Designing a minibinder against an Lrp/AsnC family regulator

The target was a transcriptional regulator of the Lrp/AsnC family from the TACK group of archaea, possibly a single domain of the full protein.

Target sequence: MKAAILVSMDSGKLSTITDEVKKIQGVKEAFAVAGRADIVAIVDSKDLKDIANVSLKIFGIGGVSACETLVEVPM

The starting design was a minibinder of 82 residues: SNNTLIVPIFPIRPENLPDGPEEREEFREEMKEDFDDISDELELYAENPYVREFKAEYDDLRDYLVDNLDEIIDEVKEMRRQ

Predicted starting complex, target first:
Amino acid sequence: MKAAILVSMDSGKLSTITDEVKKIQGVKEAFAVAGRADIVAIVDSKDLKDIANVSLKIFGIGGVSACETLVEVPM
Amino acid sequence: SNNTLIVPIFPIRPENLPDGPEEREEFREEMKEDFDDISDELELYAENPYVREFKAEYDDLRDYLVDNLDEIIDEVKEMRRQ
Repeated sequence: MKAAILVSMDSGKLSTITDEVKKIQGVKEAFAVAGRADIVAIVDSKDLKDIANVSLKIFGIGGVSACETLVEVPM
Repeated sequence: SNNTLIVPIFPIRPENLPDGPEEREEFREEMKEDFDDISDELELYAENPYVREFKAEYDDLRDYLVDNLDEIIDEVKEMRRQ
């Protein structure tokens, strides 16, 4: 099950927070972006609960100001 | 693509974490409403059996988060102290 987690942060810690996000189990890729978010994390996990746990761990990182989780729905 | 819908699962934001019992109850109700709105939108596509199964899992996640909200908020606050 795929998700994209849009991470917003307080200024000054982009490289540090990106590296912390990359270390979270289930995060396949994380990279800085220009736009309404600062970091995009690509997540592939077995179910919605695992994706939500990744979002909570990112949310727990000091300096993170918002976290929006977008999940692929099978249609 | 025609077979993909992106749905936000987790409306919790760090700047909105409630501190007191009244604030926690208000946050719980807002979170439940946000989940219910998306669940209702998924119902519009529930003729598709894969969407119906996903909606069932989504509703289960909603119930889990609502029922355990105080513990989840406390865990996030503890993580941020480190």

The site on the target comprised a helical face running from Leu48 to Gly60, a neighboring strand from Ser65 to Glu72, and the tail ending at Met75. The binder laid an extended segment along that strand and set its second helix against the helical face. Every structure and outcome here came from a computer's prediction of the interface, and none from a bench experiment. Each mutant carried one substitution and was compared with the best design so far.

1. F10D was expected to leave affinity essentially unchanged. In the binder's extended segment, Phe10 had rested against Ser55 and Leu56 of the target helix, whereas aspartate only grazed Ser55 and the target strand from Cys67 to Thr69. That the ring could go at no apparent cost suggested it had contributed little on balance. The starting design was retained.

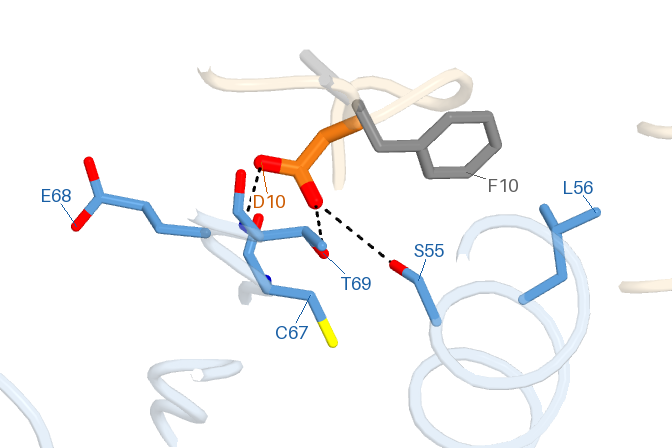
F10D beside target Ser55, Leu56 and Cys67 to Thr69, with the old side chain in gray, the new one in orange and target residues in blue. Here and below, any dashes link polar atoms that lie close in one sampled model; a bond that most other predictions lack is treated as absent in the text.

2. R80L was expected to reduce affinity sharply. Near the end of the binder's second helix, Arg80 had hydrogen-bonded to the backbone of target Phe59, Ile61 and Val64 and leaned on Gly60. Leucine has no side-chain donors to offer the carbonyls exposed where a helix ends. The mutant could not be placed reliably on the target, suggesting that the arginine served as an anchor, and it stayed.

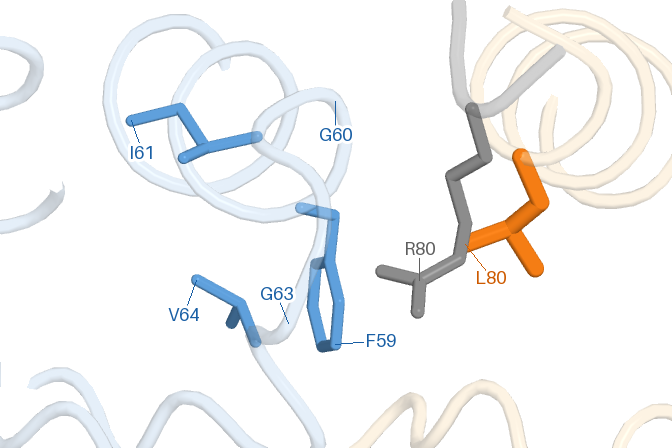
R80L near target Phe59, Gly60, Ile61, Gly63 and Val64.

3. With L61M, the predicted affinity fell. Leu61, in the binder's second helix, had sat against target Ala52; methionine reached Leu48 instead. The binder's Ser1 gained a hydrogen bond to the backbone of target Met75, but its Val7, Ile9 and Phe54 lost contact with target Val73, Leu48 and Met1, respectively. The longer side chain may have unsettled the nonpolar cluster around it, and it was not kept.

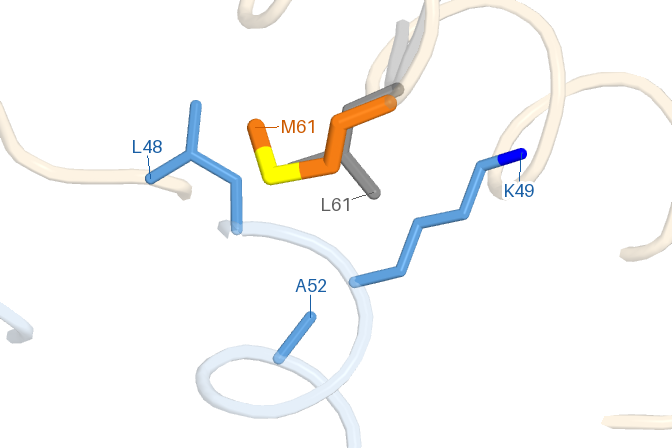
L61M with target Leu48, Lys49 and Ala52.

4. F10L was expected to enhance affinity. Where the binder's phenylalanine had met target Ser55 and Leu56, leucine met Ala52 and Leu56, exchanging a polar neighbor for a nonpolar one. A smaller, branched hydrocarbon probably fitted this stretch of helix better than a flat ring. This mutant became the best design so far.

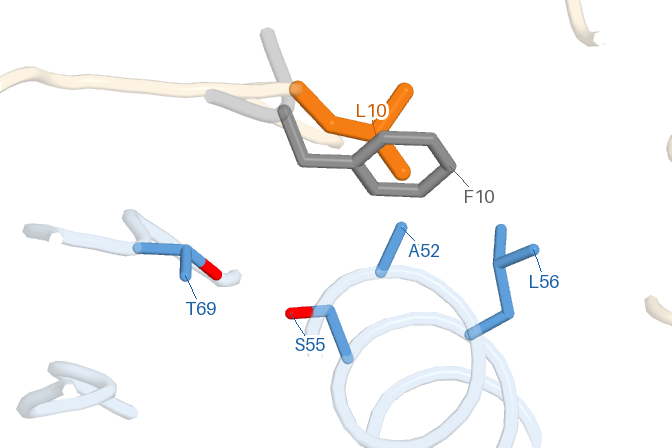
F10L among target Ala52, Ser55, Leu56 and Thr69.

5. A reduction in affinity was expected from L10Y. Tyrosine at this binder position still touched target Leu56 but gave up the contact that leucine had made with Ala52. Like the previous comparison, this pointed to a surface better suited to an aliphatic side chain than an aromatic one. Leu10 remained.

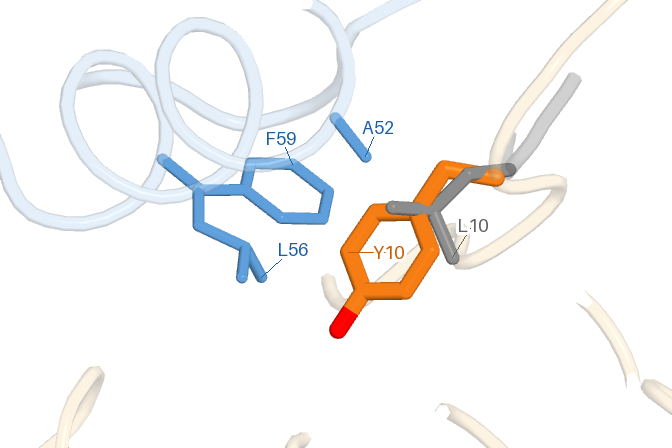
L10Y with target Ala52, Leu56 and Phe59.

6. V76L was also expected to reduce affinity. In the binder's second helix, valine and leucine both lay against target Leu56 and Phe59, so the contacts did not explain the difference. Perhaps the extra carbon crowded a space that valine already filled. Val76 was kept.

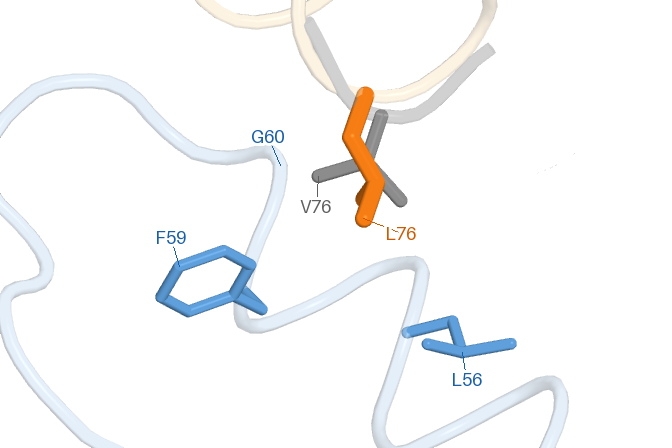
V76L facing target Leu56, Phe59 and Gly60.

7. For Y50K, the expectation was enhanced affinity. Tyr50, in the binder's second helix, had only brushed target Val73 and Pro74, while lysine settled against Pro74, presumably through its long hydrocarbon stem. The binder's N-terminal segment also slid along the target strand: Asn3 took over the backbone pairing with target Val73 from Leu5, which now paired with target Val71. Either change might have helped. The best design so far now carried F10L/Y50K.

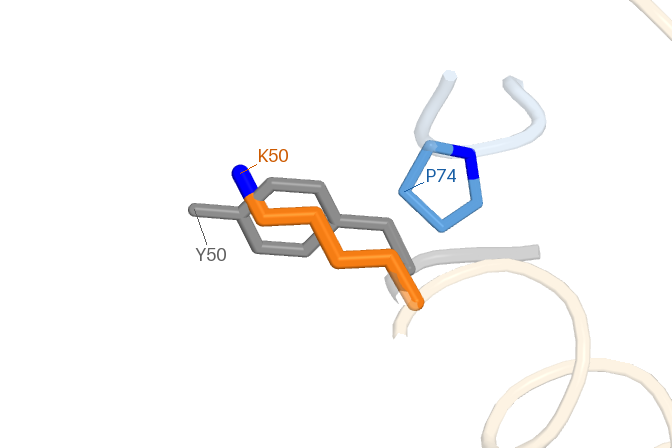
Y50K next to target Pro74.

8. K50D was expected to cause a large drop in affinity. Aspartate still touched target Pro74, but the newly formed backbone pairings of binder Asn3 and Leu5 disappeared, as did a contact between binder Ile6 and target Glu68. A short, negatively charged side chain may be a poor partner for the target's largely nonpolar tail, although no specific repulsion appeared. Lys50 stayed.

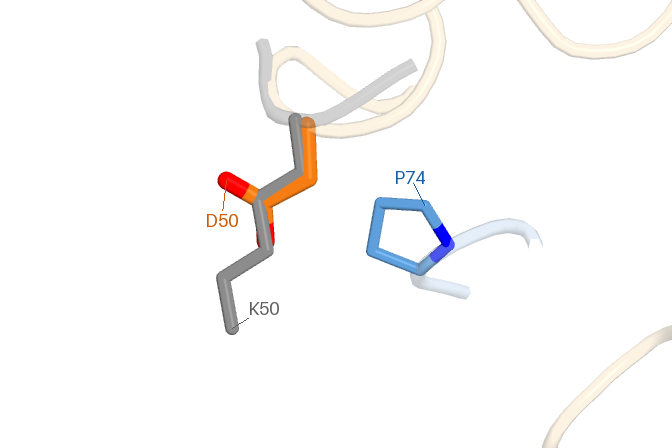
K50D next to target Pro74.

9. L10F, which restored the original residue, was expected to reduce affinity greatly. With Lys50 present, the binder's Leu10 had lain against target Leu56 and Phe59; phenylalanine shifted to Ala52 and Ser55. The N-terminal segment also slipped back, with binder Leu5 again paired to target Val73. Leucine had now outperformed phenylalanine in two backgrounds, and it was retained.

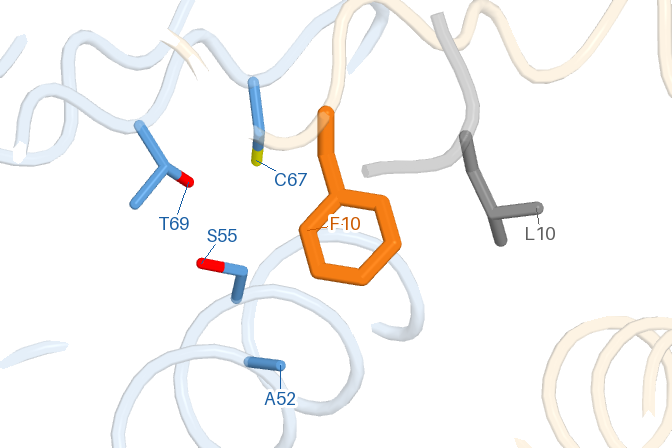
L10F with target Ala52, Ser55, Cys67 and Thr69, the old binder superimposed on the new pose.

10. The predicted affinity dropped steeply with E57Y. Glu57, in the binder's second helix, sat close to the like charge of target Asp47, which might look like a flaw. Yet it also nestled against Asp47 and Leu48 and hydrogen-bonded to the Leu48 backbone, at the start of the target helix. Tyrosine lost that bond and hardly reached Leu48. The bond and close fit apparently outweighed any repulsion, so Glu57 stayed.

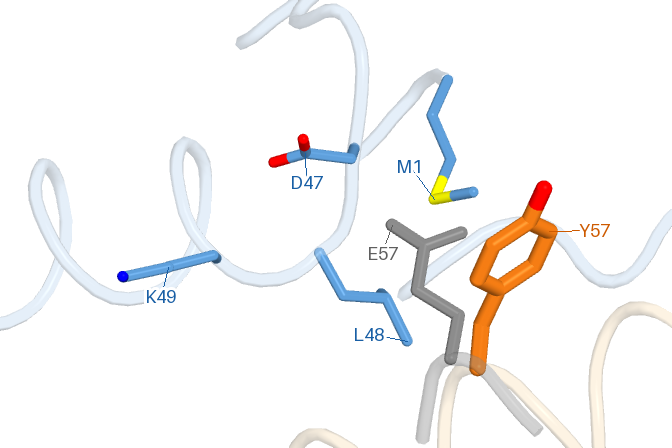
E57Y near target Met1, Asp47, Leu48 and Lys49.

11. I9W was likewise expected to reduce affinity by a wide margin. The binder's Ile9 had bridged the target's helix and strand, touching Ala52, Leu56 and Thr69. Tryptophan lost Leu56, and nearby binder Val7 came away from target Thr69 and Val71. The bulky indole probably did not fit the groove and displaced the adjoining segment. Ile9 was kept.

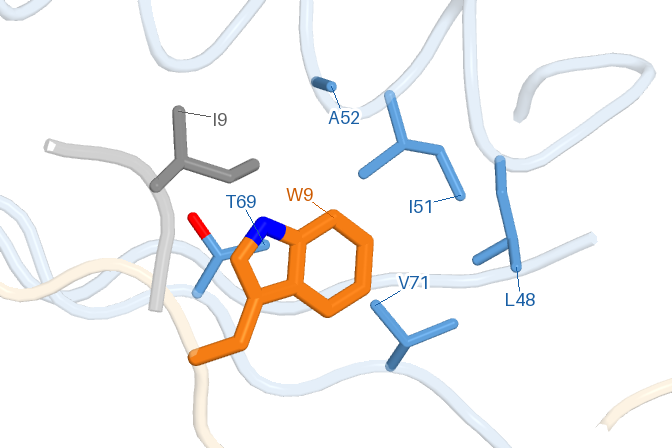
I9W with target Leu48, Ile51, Ala52, Thr69 and Val71, the old binder superimposed on the new pose.

12. P14E was expected to enhance affinity. Pro14, in a binder loop, had touched target Phe59 and Ser65. Glutamate kept the Ser65 contact and formed a backbone hydrogen bond with it, despite approaching the like charge of target Asp10. Proline lacks an amide hydrogen, so the benefit may have come from the backbone more than from the acid. Binder Leu5 and Val7 also returned to their original pairing with target Val73 and Val71, so the shifted arrangement did not seem essential. F10L/Y50K/P14E became the best design so far.

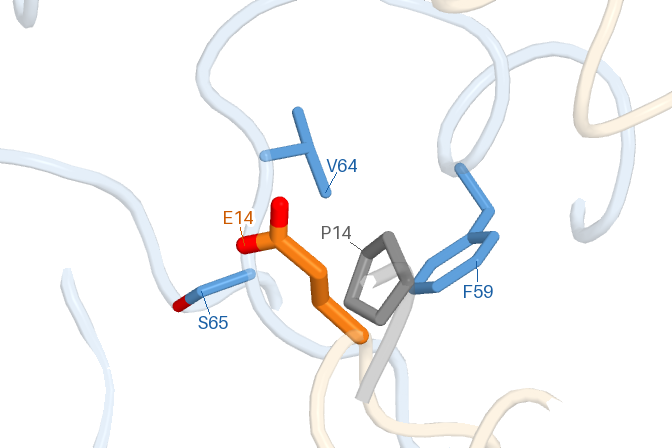
P14E beside target Phe59, Val64 and Ser65.

13. R13S was expected to make little difference to affinity. Both arginine and serine at this binder loop position touched target Ala66, and binder Val76 picked up a contact with target Leu56. Arginine's length and charge seemed dispensable here, but with no clear gain the substitution was not adopted.

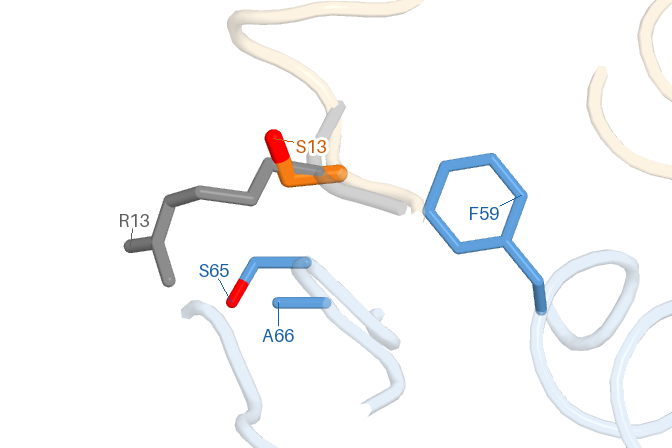
R13S near target Phe59, Ser65 and Ala66.

14. Reduced affinity was the expectation for L61I. The binder's isoleucine touched target Leu48 and Lys49 in place of Ala52. Methionine had also abandoned Ala52, so leucine's particular shape seemed to matter more than hydrophobicity alone. Leu61 remained.

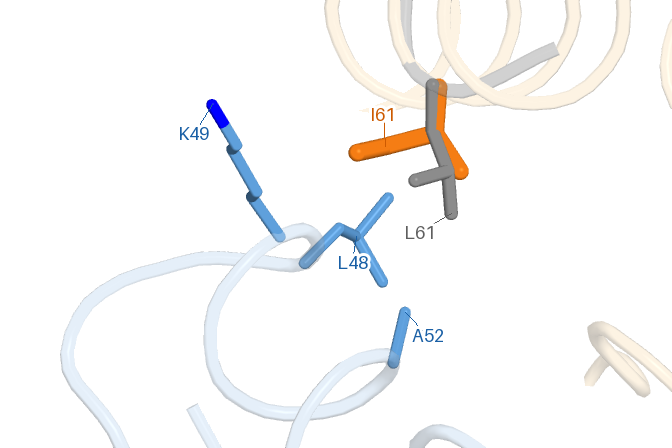
L61I with target Leu48, Lys49 and Ala52.

15. With P11T, the predicted affinity held steady. The binder's Pro11 had scarcely reached target Cys67, and threonine only skimmed Cys67 and Glu68. A backbone hydrogen bond appeared between binder Leu10 and target Thr69, and binder Val76 met target Leu56, without evident benefit. The best design so far was unchanged.

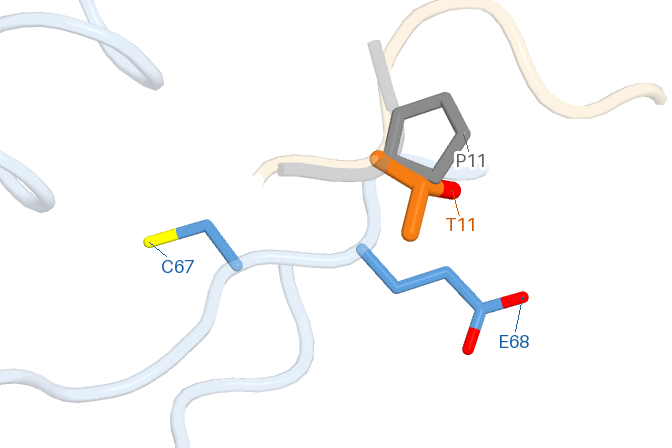
P11T alongside target Cys67 and Glu68.

16. P11N, too, was expected to have no appreciable effect on affinity. Asparagine made the same glancing contacts with target Cys67 and Glu68, and the same bond formed between binder Leu10 and target Thr69. This side chain appeared peripheral, and replacing a proline was not helpful in itself. Pro11 stayed.

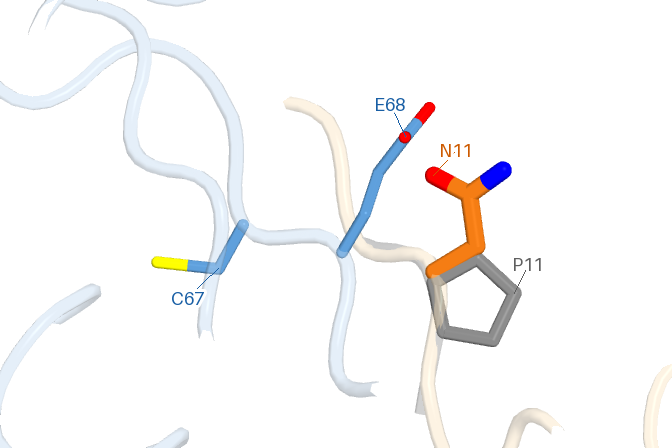
P11N alongside target Cys67 and Glu68.

17. V51H was expected to reduce affinity. Histidine, in the binder's second helix, kept valine's contact with target Met75. However, binder Lys50 and Phe54 lost target Pro74, and binder Leu42 lost target Val73. New contacts from binder Asn3, Thr4 and Leu61 apparently did not compensate. The larger, more polar ring may have nudged the target's tail out of place, and Val51 was retained.

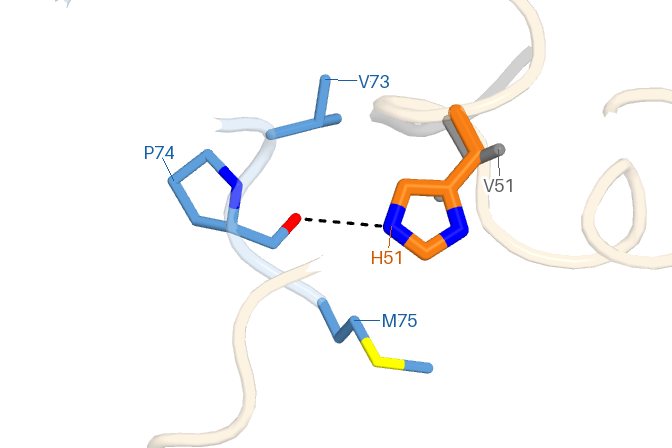
V51H by target Val73, Pro74 and Met75.

18. L5E was expected to lower affinity as well. In the binder's N-terminal segment, glutamate preserved the backbone hydrogen bond with target Val73 and the contact with Met75, but lost leucine's side-chain contact with Val73. Strand pairing alone evidently did not replace that nonpolar cover, and Leu5 was kept.

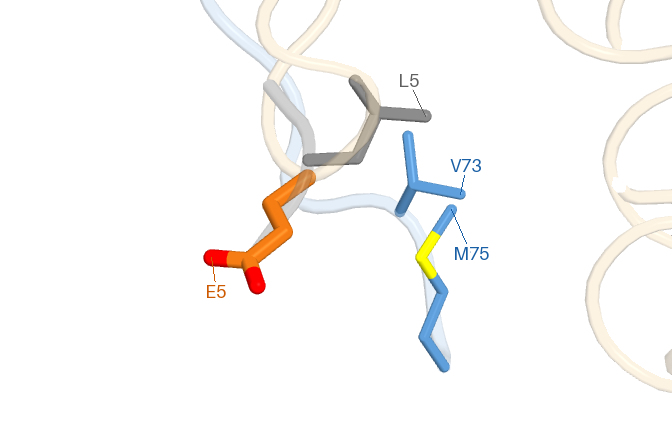
L5E with target Val73 and Met75.

The best design overall was therefore F10L/Y50K/P14E. Its interface was predicted with confidence, and it was expected to have much higher affinity than the starting design.

Final sequence: SNNTLIVPILPIREENLPDGPEEREEFREEMKEDFDDISDELELYAENPKVREFKAEYDDLRDYLVDNLDEIIDEVKEMRRQ

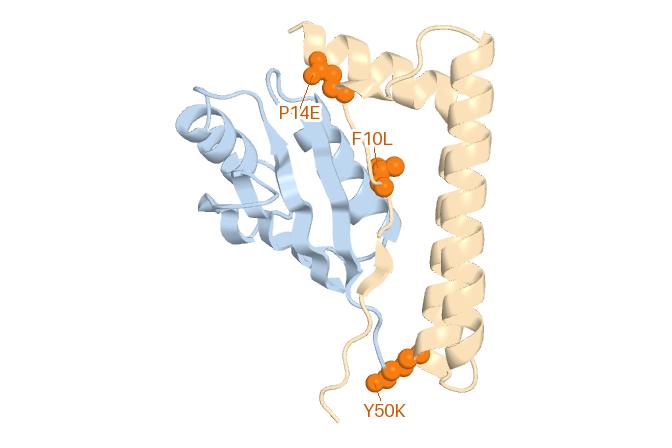
The whole final complex, with the target in pale blue, the binder in pale orange and the side chains that differ from the start as orange spheres.

Taken together, the predictions favored a binder that paired its backbone with the target's strand and tail, here through Leu5, Val7, Ile9, Ile12 and Glu14, and covered the adjacent nonpolar surface with aliphatic side chains of moderate size. Leucine suited binder position 5 against target Val73, isoleucine position 9 in the groove, and leucine position 10 against target Leu56. From the binder's second helix, Val51, Leu61 and Val76 fitted target Met75, Ala52 and Phe59, respectively. Binder Phe54 also made broad contact, though it was never varied.

At the edges, the predictions favored hydrogen bonds to the target's backbone: from binder Glu57 at the start of the target helix, from Arg80 at its end, and from a main chain free of proline at position 14. Lysine was preferred at binder position 50, beside target Pro74, while positions 11 and 13 tolerated the small polar residues tried. The choices to avoid were aromatic rings at binder positions 9 and 10, acids at 5 and 50, larger or differently shaped side chains at 51, 61 and 76, and the loss of Glu57 or Arg80.